Ranked variants of a nanobody against a DUF1971 protein

The target is a bacterial DUF1971 domain-containing protein: MTQDLVGCSLPDGLIATGSSPVFERGTLPAALQQEHSLAEGFWAVLHVLAGSVRFEDLQTGEIRRISAPGRQVICPLAPHRLIADGQFRCRIDFFKSPISEPG

The starting nanobody, numbered sequentially along its chain, is: EVQLVESGGGLVQPGGSLTLSCAASGSTFGINIMAWYRQAPGKKRELVAGINTQGRTRYMDSVKGRFTISRDNAKNSVYLQMNSLRAEDTAVYYCAAYEKVGGGQLIYWGQGTLVTVSS

A model of the two together, with the target as the first chain:
């Protein structure tokens, strides 16, 4: 099954592994604004709590603006980045499958 | 904020050898695994080899015995020694660095270095 970021959903049975702090434009890490992926076996949910942030799917080139209250599920190995071109507050919640170690 | 720079790709004959290098720079404190992936035209990017900070390694089956991954933790660098190269090893090779961030595990990618195995 191909899961693009528009159709991406959280599977049942994942283990919650923690959350980021609430980020704002001035505190959003540069690493999240460059191309990155979650490792195999890891998911995340971006929650936009106030304002909006843009989300770029780097596999397809599609860019979405996610406005509060909004969320975006992020699937393993999906290359993406956040584009911080306005005011926002957001938080990222992380999840893993029970067997998620590389190799 | 994390930059990965690969080097060492090139054209080599079947049976030859190459060494790939990758240096991580920037905010590297949280990097716990480094790896090489490869992608041939029309194929998915696949894990070739990985190594953790304690030196434990993993390899895809088709490269075992021919490729060796090694790591210099002080330099945040990883190396891939490729011996007995075959035409099927032709691909763009990507350095990957894994970082745990807030309970997630992220992969950062280099720009890739082309390895061509051809007579």
């Amino acid at each position: 099954m191909t899961q693009d970021l528009v159709g991406c959903s959280l599977p049942d049975g994942l283990i919650a592994t923690g959350s980021s702090p609430v980020f704002e434009r001035g505190t959003l890490p540069a690493a999240l604004q460059q191309e990155h992926s979650l490792a195999e076996g890891f998911w995340a949910v971006l929650h936009v709590l106030a304002g909006s942030v843009r989300f770029e799917d780097l596999q397809t080139g599609e860019i979405r603006r996610i406005s509060a209250p909004g969320r975006q599920v992020i699937c393993p190995l999906a290359p993406h980045r956040l584009i911080a071109d306005g005011q926002f507050r957001c938080r990222i919640d992380f999840f893993k499958s029970p067997i998620s170690e590389p190799g | 904020e994390v930059q990965l720079v690969e080097s060492g790709g090139g054209l080599v004959q079947p049976g030859g050898s190459l060494t790939l290098s990758c240096a991580a720079s920037g905010s590297t404190f949280g990097i716990n695994i480094m790896a090489w992936y490869r992608q041939a035209p029309g194929k998915k990017r696949e894990l070739v080899a990985g190594i953790n900070t304690q030196g434990r390694t993993r390899y895809m089956d088709s490269v075992k015995g021919r490729f060796t991954i090694s790591r210099d933790n002080a330099k945040n660098s990883v190396y891939l020694q490729m011996n007995s190269l075959r035409a099927e090893d032709t691909a763009v090779y990507y350095c990957a660095a894994y970082e745990k961030v807030g309970g997630g595990q992220l992969i950062y990618w280099g720009q890739g270095t082309l390895v061509t195995v051809s007579s």

All structures and changes in binding described here are computational predictions, not experimental observations.

Round 1 makes G103D and L106V in the binder's CDR3. With these edits, binding would probably be badly compromised relative to the starting design. At the start, binder G103 hydrogen-bonds through its backbone to T17 on a target strand, and binder L106 rests against target H36. The variant has no reliable pose. Aspartate adds a charge where there was no side chain, and valine has less reach than leucine, so either could be responsible.

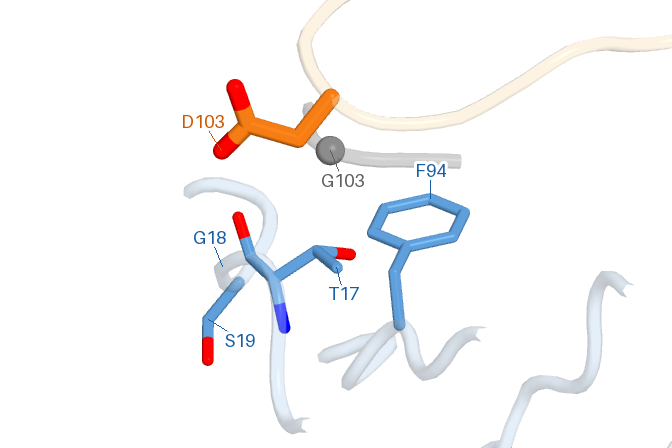
Binder edit G103D beside target T17, G18, S19 and F94, with the old side chain in gray, the new one in orange and the target's residues in blue. Each close-up shows one of several predicted models, with close polar atoms joined by dashes; the discussion ignores those that don't recur across predictions.

Round 2 puts G103A and L106F on the binder, and predicted binding is far down against the starting design. The same contacts with target T17 and H36 are at stake, and again the binder cannot be placed with confidence. Neither edit adds charge, so I would suspect shape: the new methyl group, or a rigid ring where leucine lay against the histidine.

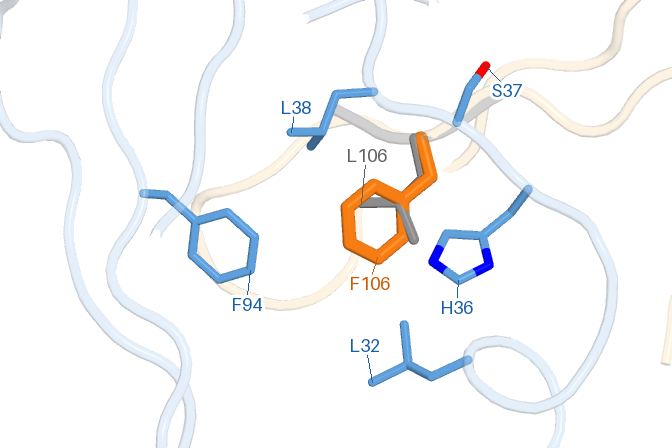
Binder edit L106F with target L32, H36, S37, L38 and F94.

In round 3, the CDR1 edit I33M and the CDR3 edit G103Q are together predicted to weaken binding. Binder I33 only grazes target P102, whereas binder G103 holds the hydrogen bond to target T17. That makes the glutamine the likelier cause, but there is no trustworthy pose to check this against.

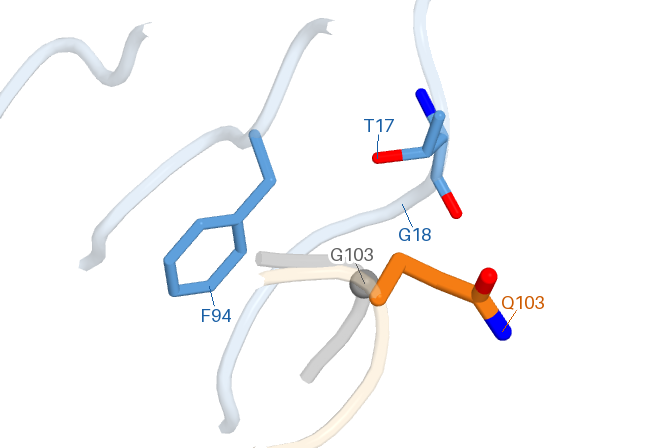
Binder edit G103Q near target T17, G18 and F94.

The round 4 variant, Q105Y with I107H, is dropped, as it is expected to bind far worse. In the starting design these CDR3 residues pair main chain to main chain with the target, binder Q105 with target A39 and binder I107 with target S37. The glutamine also lies against target A39 and F42, and the isoleucine against target L38 and A39. No dependable pose emerges with the two rings in their place, perhaps because altered packing disturbs the backbone pairing.

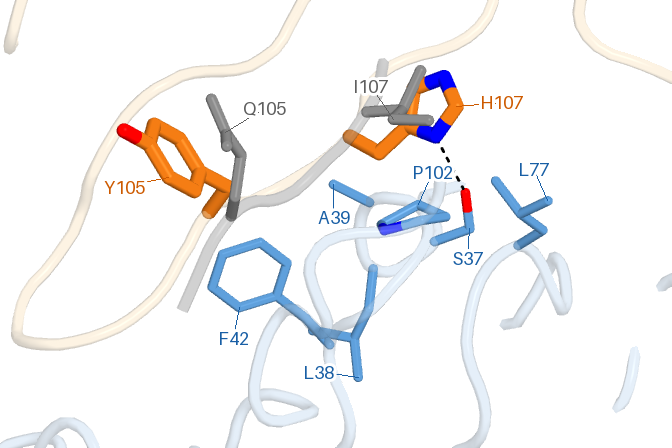
Binder edits I107H and Q105Y with target S37, L38, A39, F42, L77 and P102.

In round 5, the binder bearing G103Y and Q105Y is predicted to engage the target far less tightly than the starting design. The edits put large rings at two closely spaced positions, one originally bonded to target T17 and the other to target A39. The loop may struggle to accommodate both, though the modelled complex is too uncertain to show it.

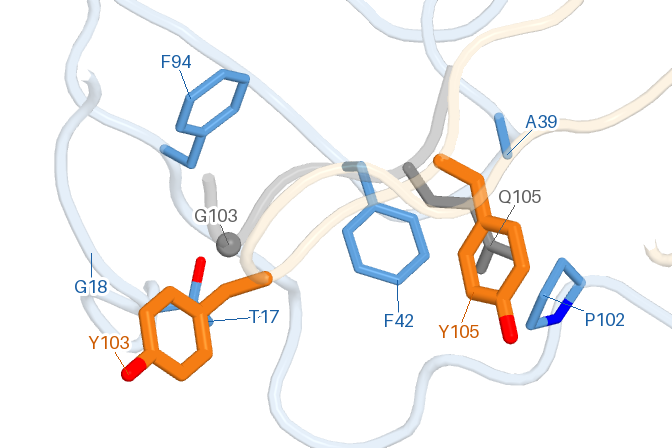
Binder edits Q105Y and G103Y among target T17, G18, A39, F42, F94 and P102.

Round 6 tries G104Y alone, and binding would probably be severely compromised. Binder G104 makes only glancing contact with target T17, F42 and F94, and the tyrosine variant finds no convincing pose. Light contact need not mean spare room. My inference is that the loop either passes too close to the target here for a ring or needs a backbone conformation that favors glycine.

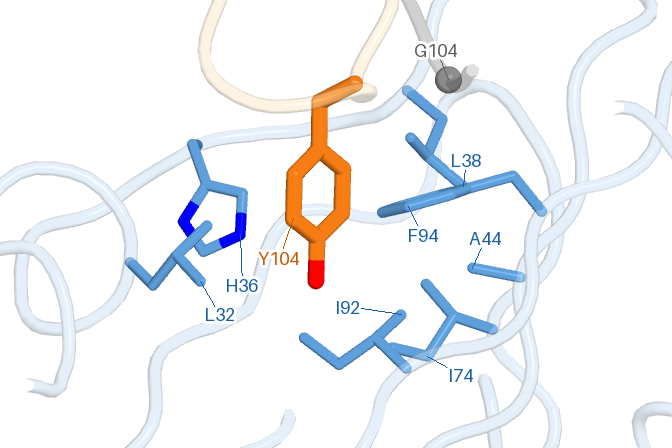
Binder edit G104Y with target L32, H36, L38, A44, I74, I92 and F94.

Round 7 places R58K and Y108P on the binder, and computed binding falls far below that of the starting design. Binder R58, in CDR2, originally leans on the target's terminal G103, and binder Y108, in CDR3, on target A31 and H36. The variant's placement is uncertain. Lysine keeps the positive charge, while proline removes an aromatic ring and constrains the backbone beside binder I107, so proline is my stronger suspect.

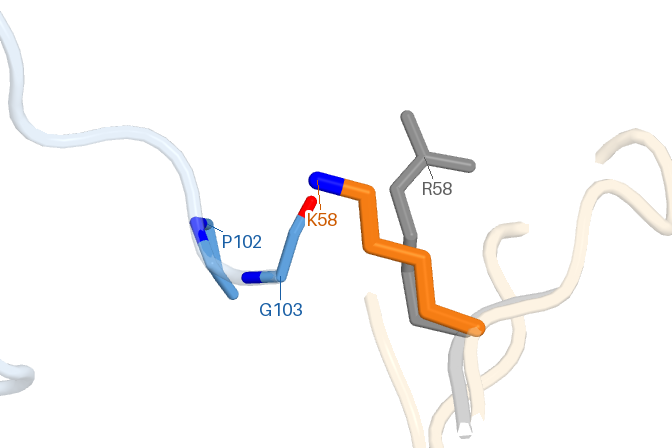
Binder edit R58K near target P102 and G103, with the variant laid onto the earlier design's pose.

In round 8, the CDR3 edits G102I and I107M greatly weaken predicted binding. Binder G102 has no lasting contact to lose, but binder I107 pairs with target S37 and sits against target L38 and A39. A flexible methionine may support that strand-like arrangement less well than a beta-branched isoleucine. Without a reliable pose, I cannot exclude a cost from G102I as well.

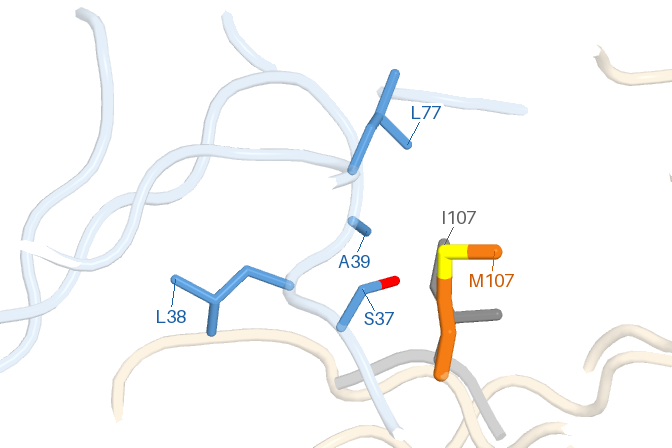
Binder edit I107M beside target S37, L38, A39 and L77.

The round 9 variant carries only G103A and is set aside, since it is modelled to bind worse. The glycine's backbone bond to target T17 cannot be followed into the variant, which has no well-defined pose. Alanine is thus unfavorable by itself in this background, for reasons the contacts do not reveal. The loss is smaller than in round 2, suggesting that L106F added a cost of its own there.

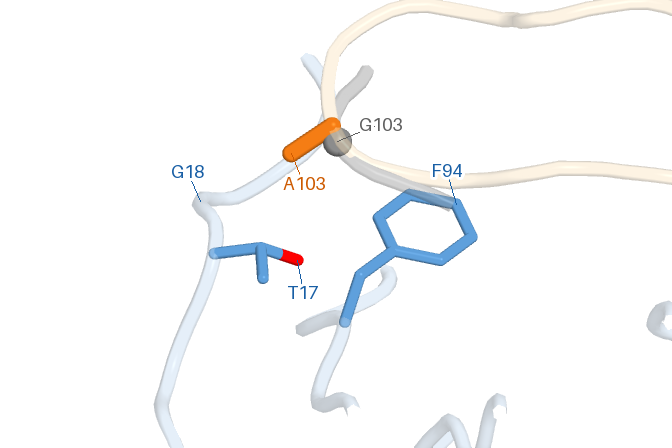
Binder edit G103A next to target T17, G18 and F94.

In round 10, the binder bearing G102Y is predicted to engage the target far more tightly than the starting design. Where glycine made no steady contact, the tyrosine lies against target S20, P21 and F23 in a loop and target F94 on a strand. Proline and phenylalanine rings are good partners for an aromatic side chain, so the gain plausibly comes from covering this largely nonpolar patch. G102Y is carried forward in the best design so far.

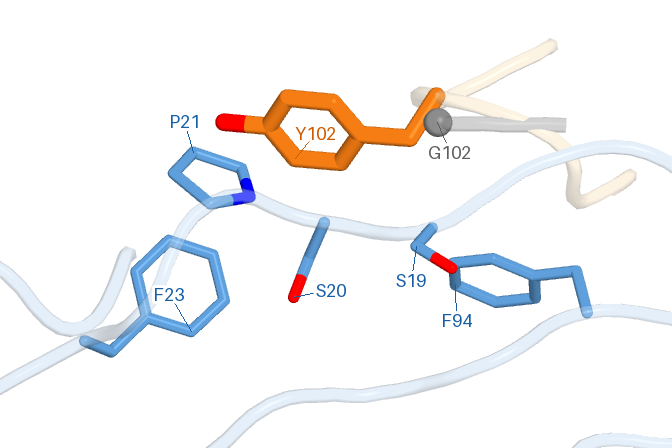
Binder edit G102Y with target S19, S20, P21, F23 and F94.

Round 11 adds R58E and I107V to that design, and binding would probably suffer greatly. Binder V107 keeps the backbone bond to target S37 and packs against target S37 and A39, but the shorter side chain no longer reaches target L38. Binder R58, which now only brushes target P102 and G103, becomes a glutamate with no stable contact. Lost hydrophobic packing could explain the result, as could a negative charge near the target's acidic C-terminus.

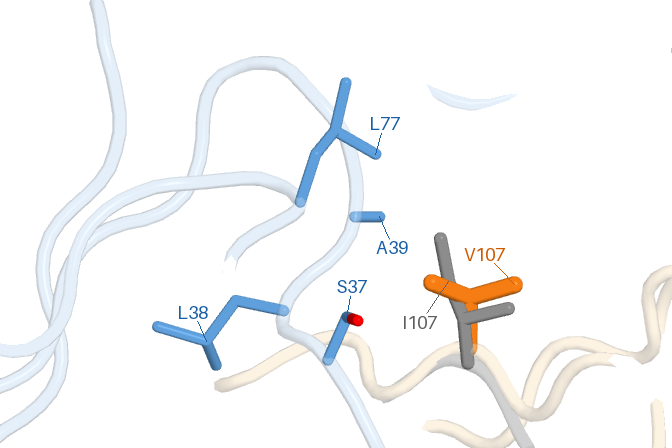
Binder edit I107V beside target S37, L38, A39 and L77.

Round 12 puts Q105Y and Y108D on the binder, and predicted binding is sharply down against the best design so far. Binder Y105 retains the backbone bond to target A39 and the contact with target F42, while its other packing shifts from target A39 to P102. Binder D108 gives up the tyrosine's contacts with target A31 and H36, and the backbone bond from binder V2 to target Q34 also disappears. The visible damage is mostly around binder position 108, though both edits may contribute.

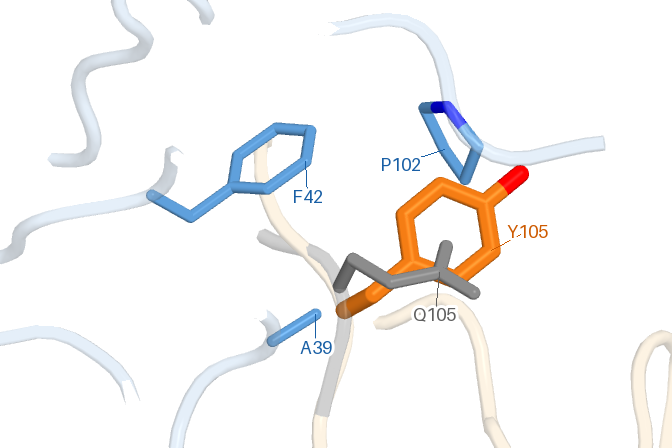
Binder edit Q105Y with target A39, F42 and P102.

In round 13, the CDR3 edit Y102A is expected to weaken binding. The tyrosine covered target S20, P21, F23 and F94, whereas alanine just skims target S19 and F94. This supports the idea that the benefit in round 10 comes from the large side chain's packing, and that merely replacing a flexible glycine is not enough.

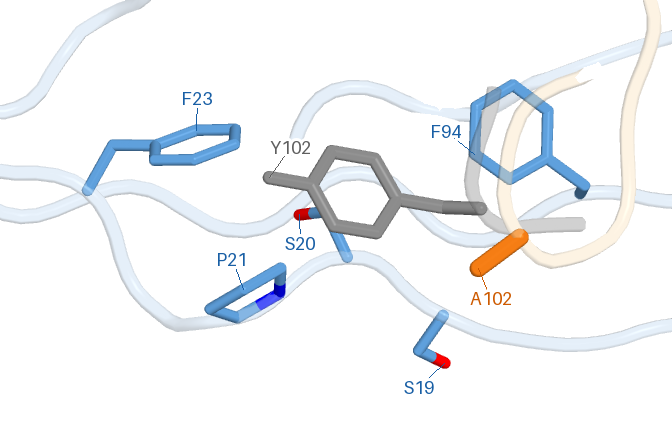
Binder edit Y102A with target S19, S20, P21, F23 and F94.

The round 14 variant, Q105R with I107D, is dropped for far worse predicted binding. These are the positions that pair with the backbone of target A39 and S37, and even with binder Y102 present there is no credible pose. Aspartate seems a poor substitute against target L38 and A39, where its charge would have to shed water without a compensating partner. The arginine's share cannot be separated out.

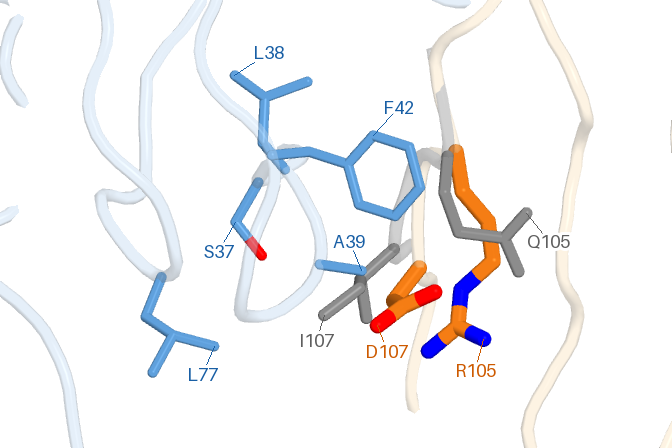
Binder edits Q105R and I107D near target S37, L38, A39, F42 and L77.

In round 15, the binder bearing Y108N is computed to hold the target less tightly than the best design so far. Asparagine loses the packing against target A31 and H36, and binder V2 again loses its backbone bond to target Q34. Because a neutral residue reproduces the contact losses seen with aspartate, the missing ring is their likely cause. It may both cover the target and help position the binder's N-terminus.

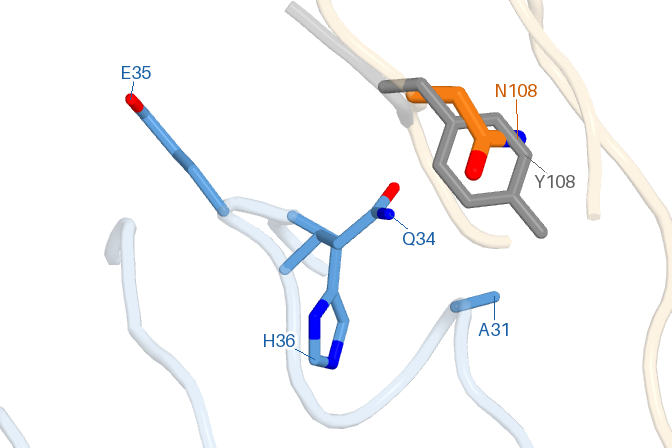
Binder edit Y108N beside target A31, Q34, E35 and H36.

Round 16 makes G103T, which would probably leave binding about where it is. Threonine keeps the backbone bond to target T17, adds further hydrogen bonds to that residue, including to its main chain, and packs against it. These contacts may only repay the cost of desolvating a hydroxyl and fitting a side chain into the loop. Glycine is therefore not obligatory here, although the earlier substitutions were made without binder Y102 and are not directly comparable. The edit is not kept.

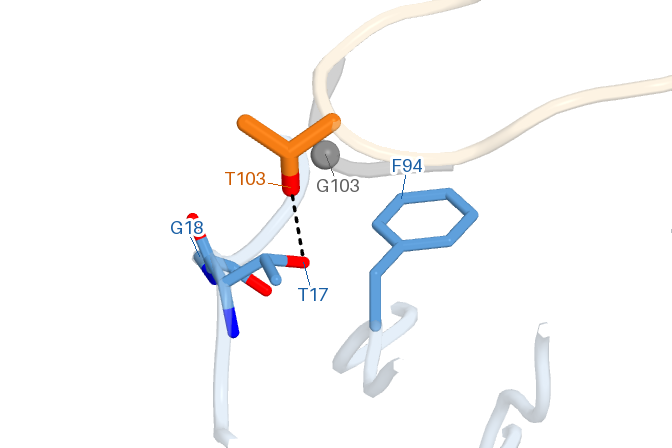
Binder edit G103T with target T17, G18 and F94.

Round 17 puts R58K and Y98E on the binder, and predicted binding is up on the best design so far. Binder K58 hydrogen-bonds to the backbone of target G103, which arginine only brushed. In CDR3, binder E98 scarcely reaches target A39, where the tyrosine had packed, and elsewhere binder Y108 gains contact with target Q34. The lysine's bond is an appealing explanation, but neither edit is tested alone. Both are carried forward.

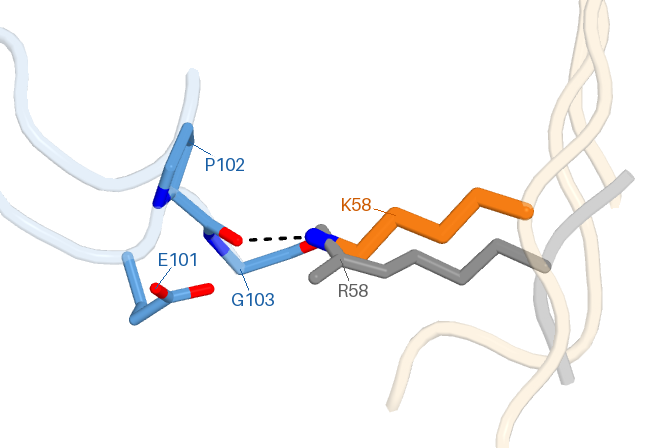
Binder edit R58K beside target E101, P102 and G103.

In round 18, F29S in CDR1 and V101F in CDR3 together strengthen modelled binding. Binder position 29 has no persistent target contact before or after. Binder V101 only grazed target F94, but F101 settles against target F23, P29, L32 and F94, and binder I107 picks up packing on target S37. The new ring shares target F23 and F94 with binder Y102, so it probably extends the same hydrophobic cluster, although an indirect effect of F29S remains possible. Both edits are kept.

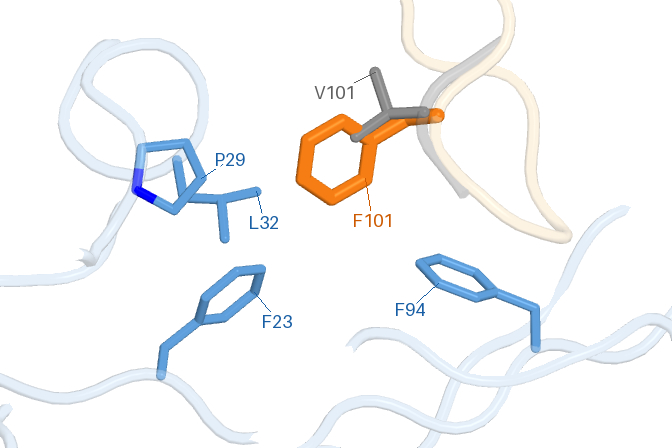
Binder edit V101F among target F23, P29, L32 and F94.

The best design overall carries F29S, R58K, Y98E, V101F and G102Y. It is predicted to bind far better than the start, with a confidently modelled interface, and its sequence is: EVQLVESGGGLVQPGGSLTLSCAASGSTSGINIMAWYRQAPGKKRELVAGINTQGRTKYMDSVKGRFTISRDNAKNSVYLQMNSLRAEDTAVYYCAAEEKFYGGQLIYWGQGTLVTVSS

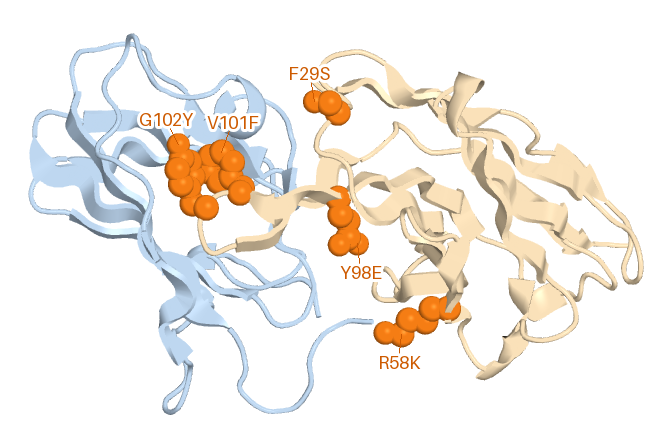
The whole final complex, with the target in pale blue, the binder in pale orange and the side chains that differ from the start as orange spheres.

The predictions favor a binder whose CDR3 covers the target's nonpolar patch around F23 and F94 while pairing with the target backbone at S37 and A39. Aromatic side chains suit the patch. The clearest case is tyrosine at binder position 102, with phenylalanine at 101 supported as part of a pair of edits. For the backbone pairing, the favored binder residues are Q105 and I107, the latter offering a branched hydrophobic side chain long enough to reach target L38. Binder L106 and the ring of Y108 cover target H36, while in the framework W109 hydrogen-bonds to target S37, and E1 and V2 bond through their backbones to target Q34. Lysine at binder position 58 is favored in combination with glutamate at 98.

On the binder, the predictions argue against a bulky ring at 104 and against trading the rings at 102 or 108 for small side chains. Glycine is sufficient at 103, where threonine is tolerated alongside Y102 and no substitution tried brings a gain. Variants that change Q105, L106 or I107, or make position 58 acidic, all have much poorer predicted binding, though each carries two edits, so the case against any one of those changes is less certain.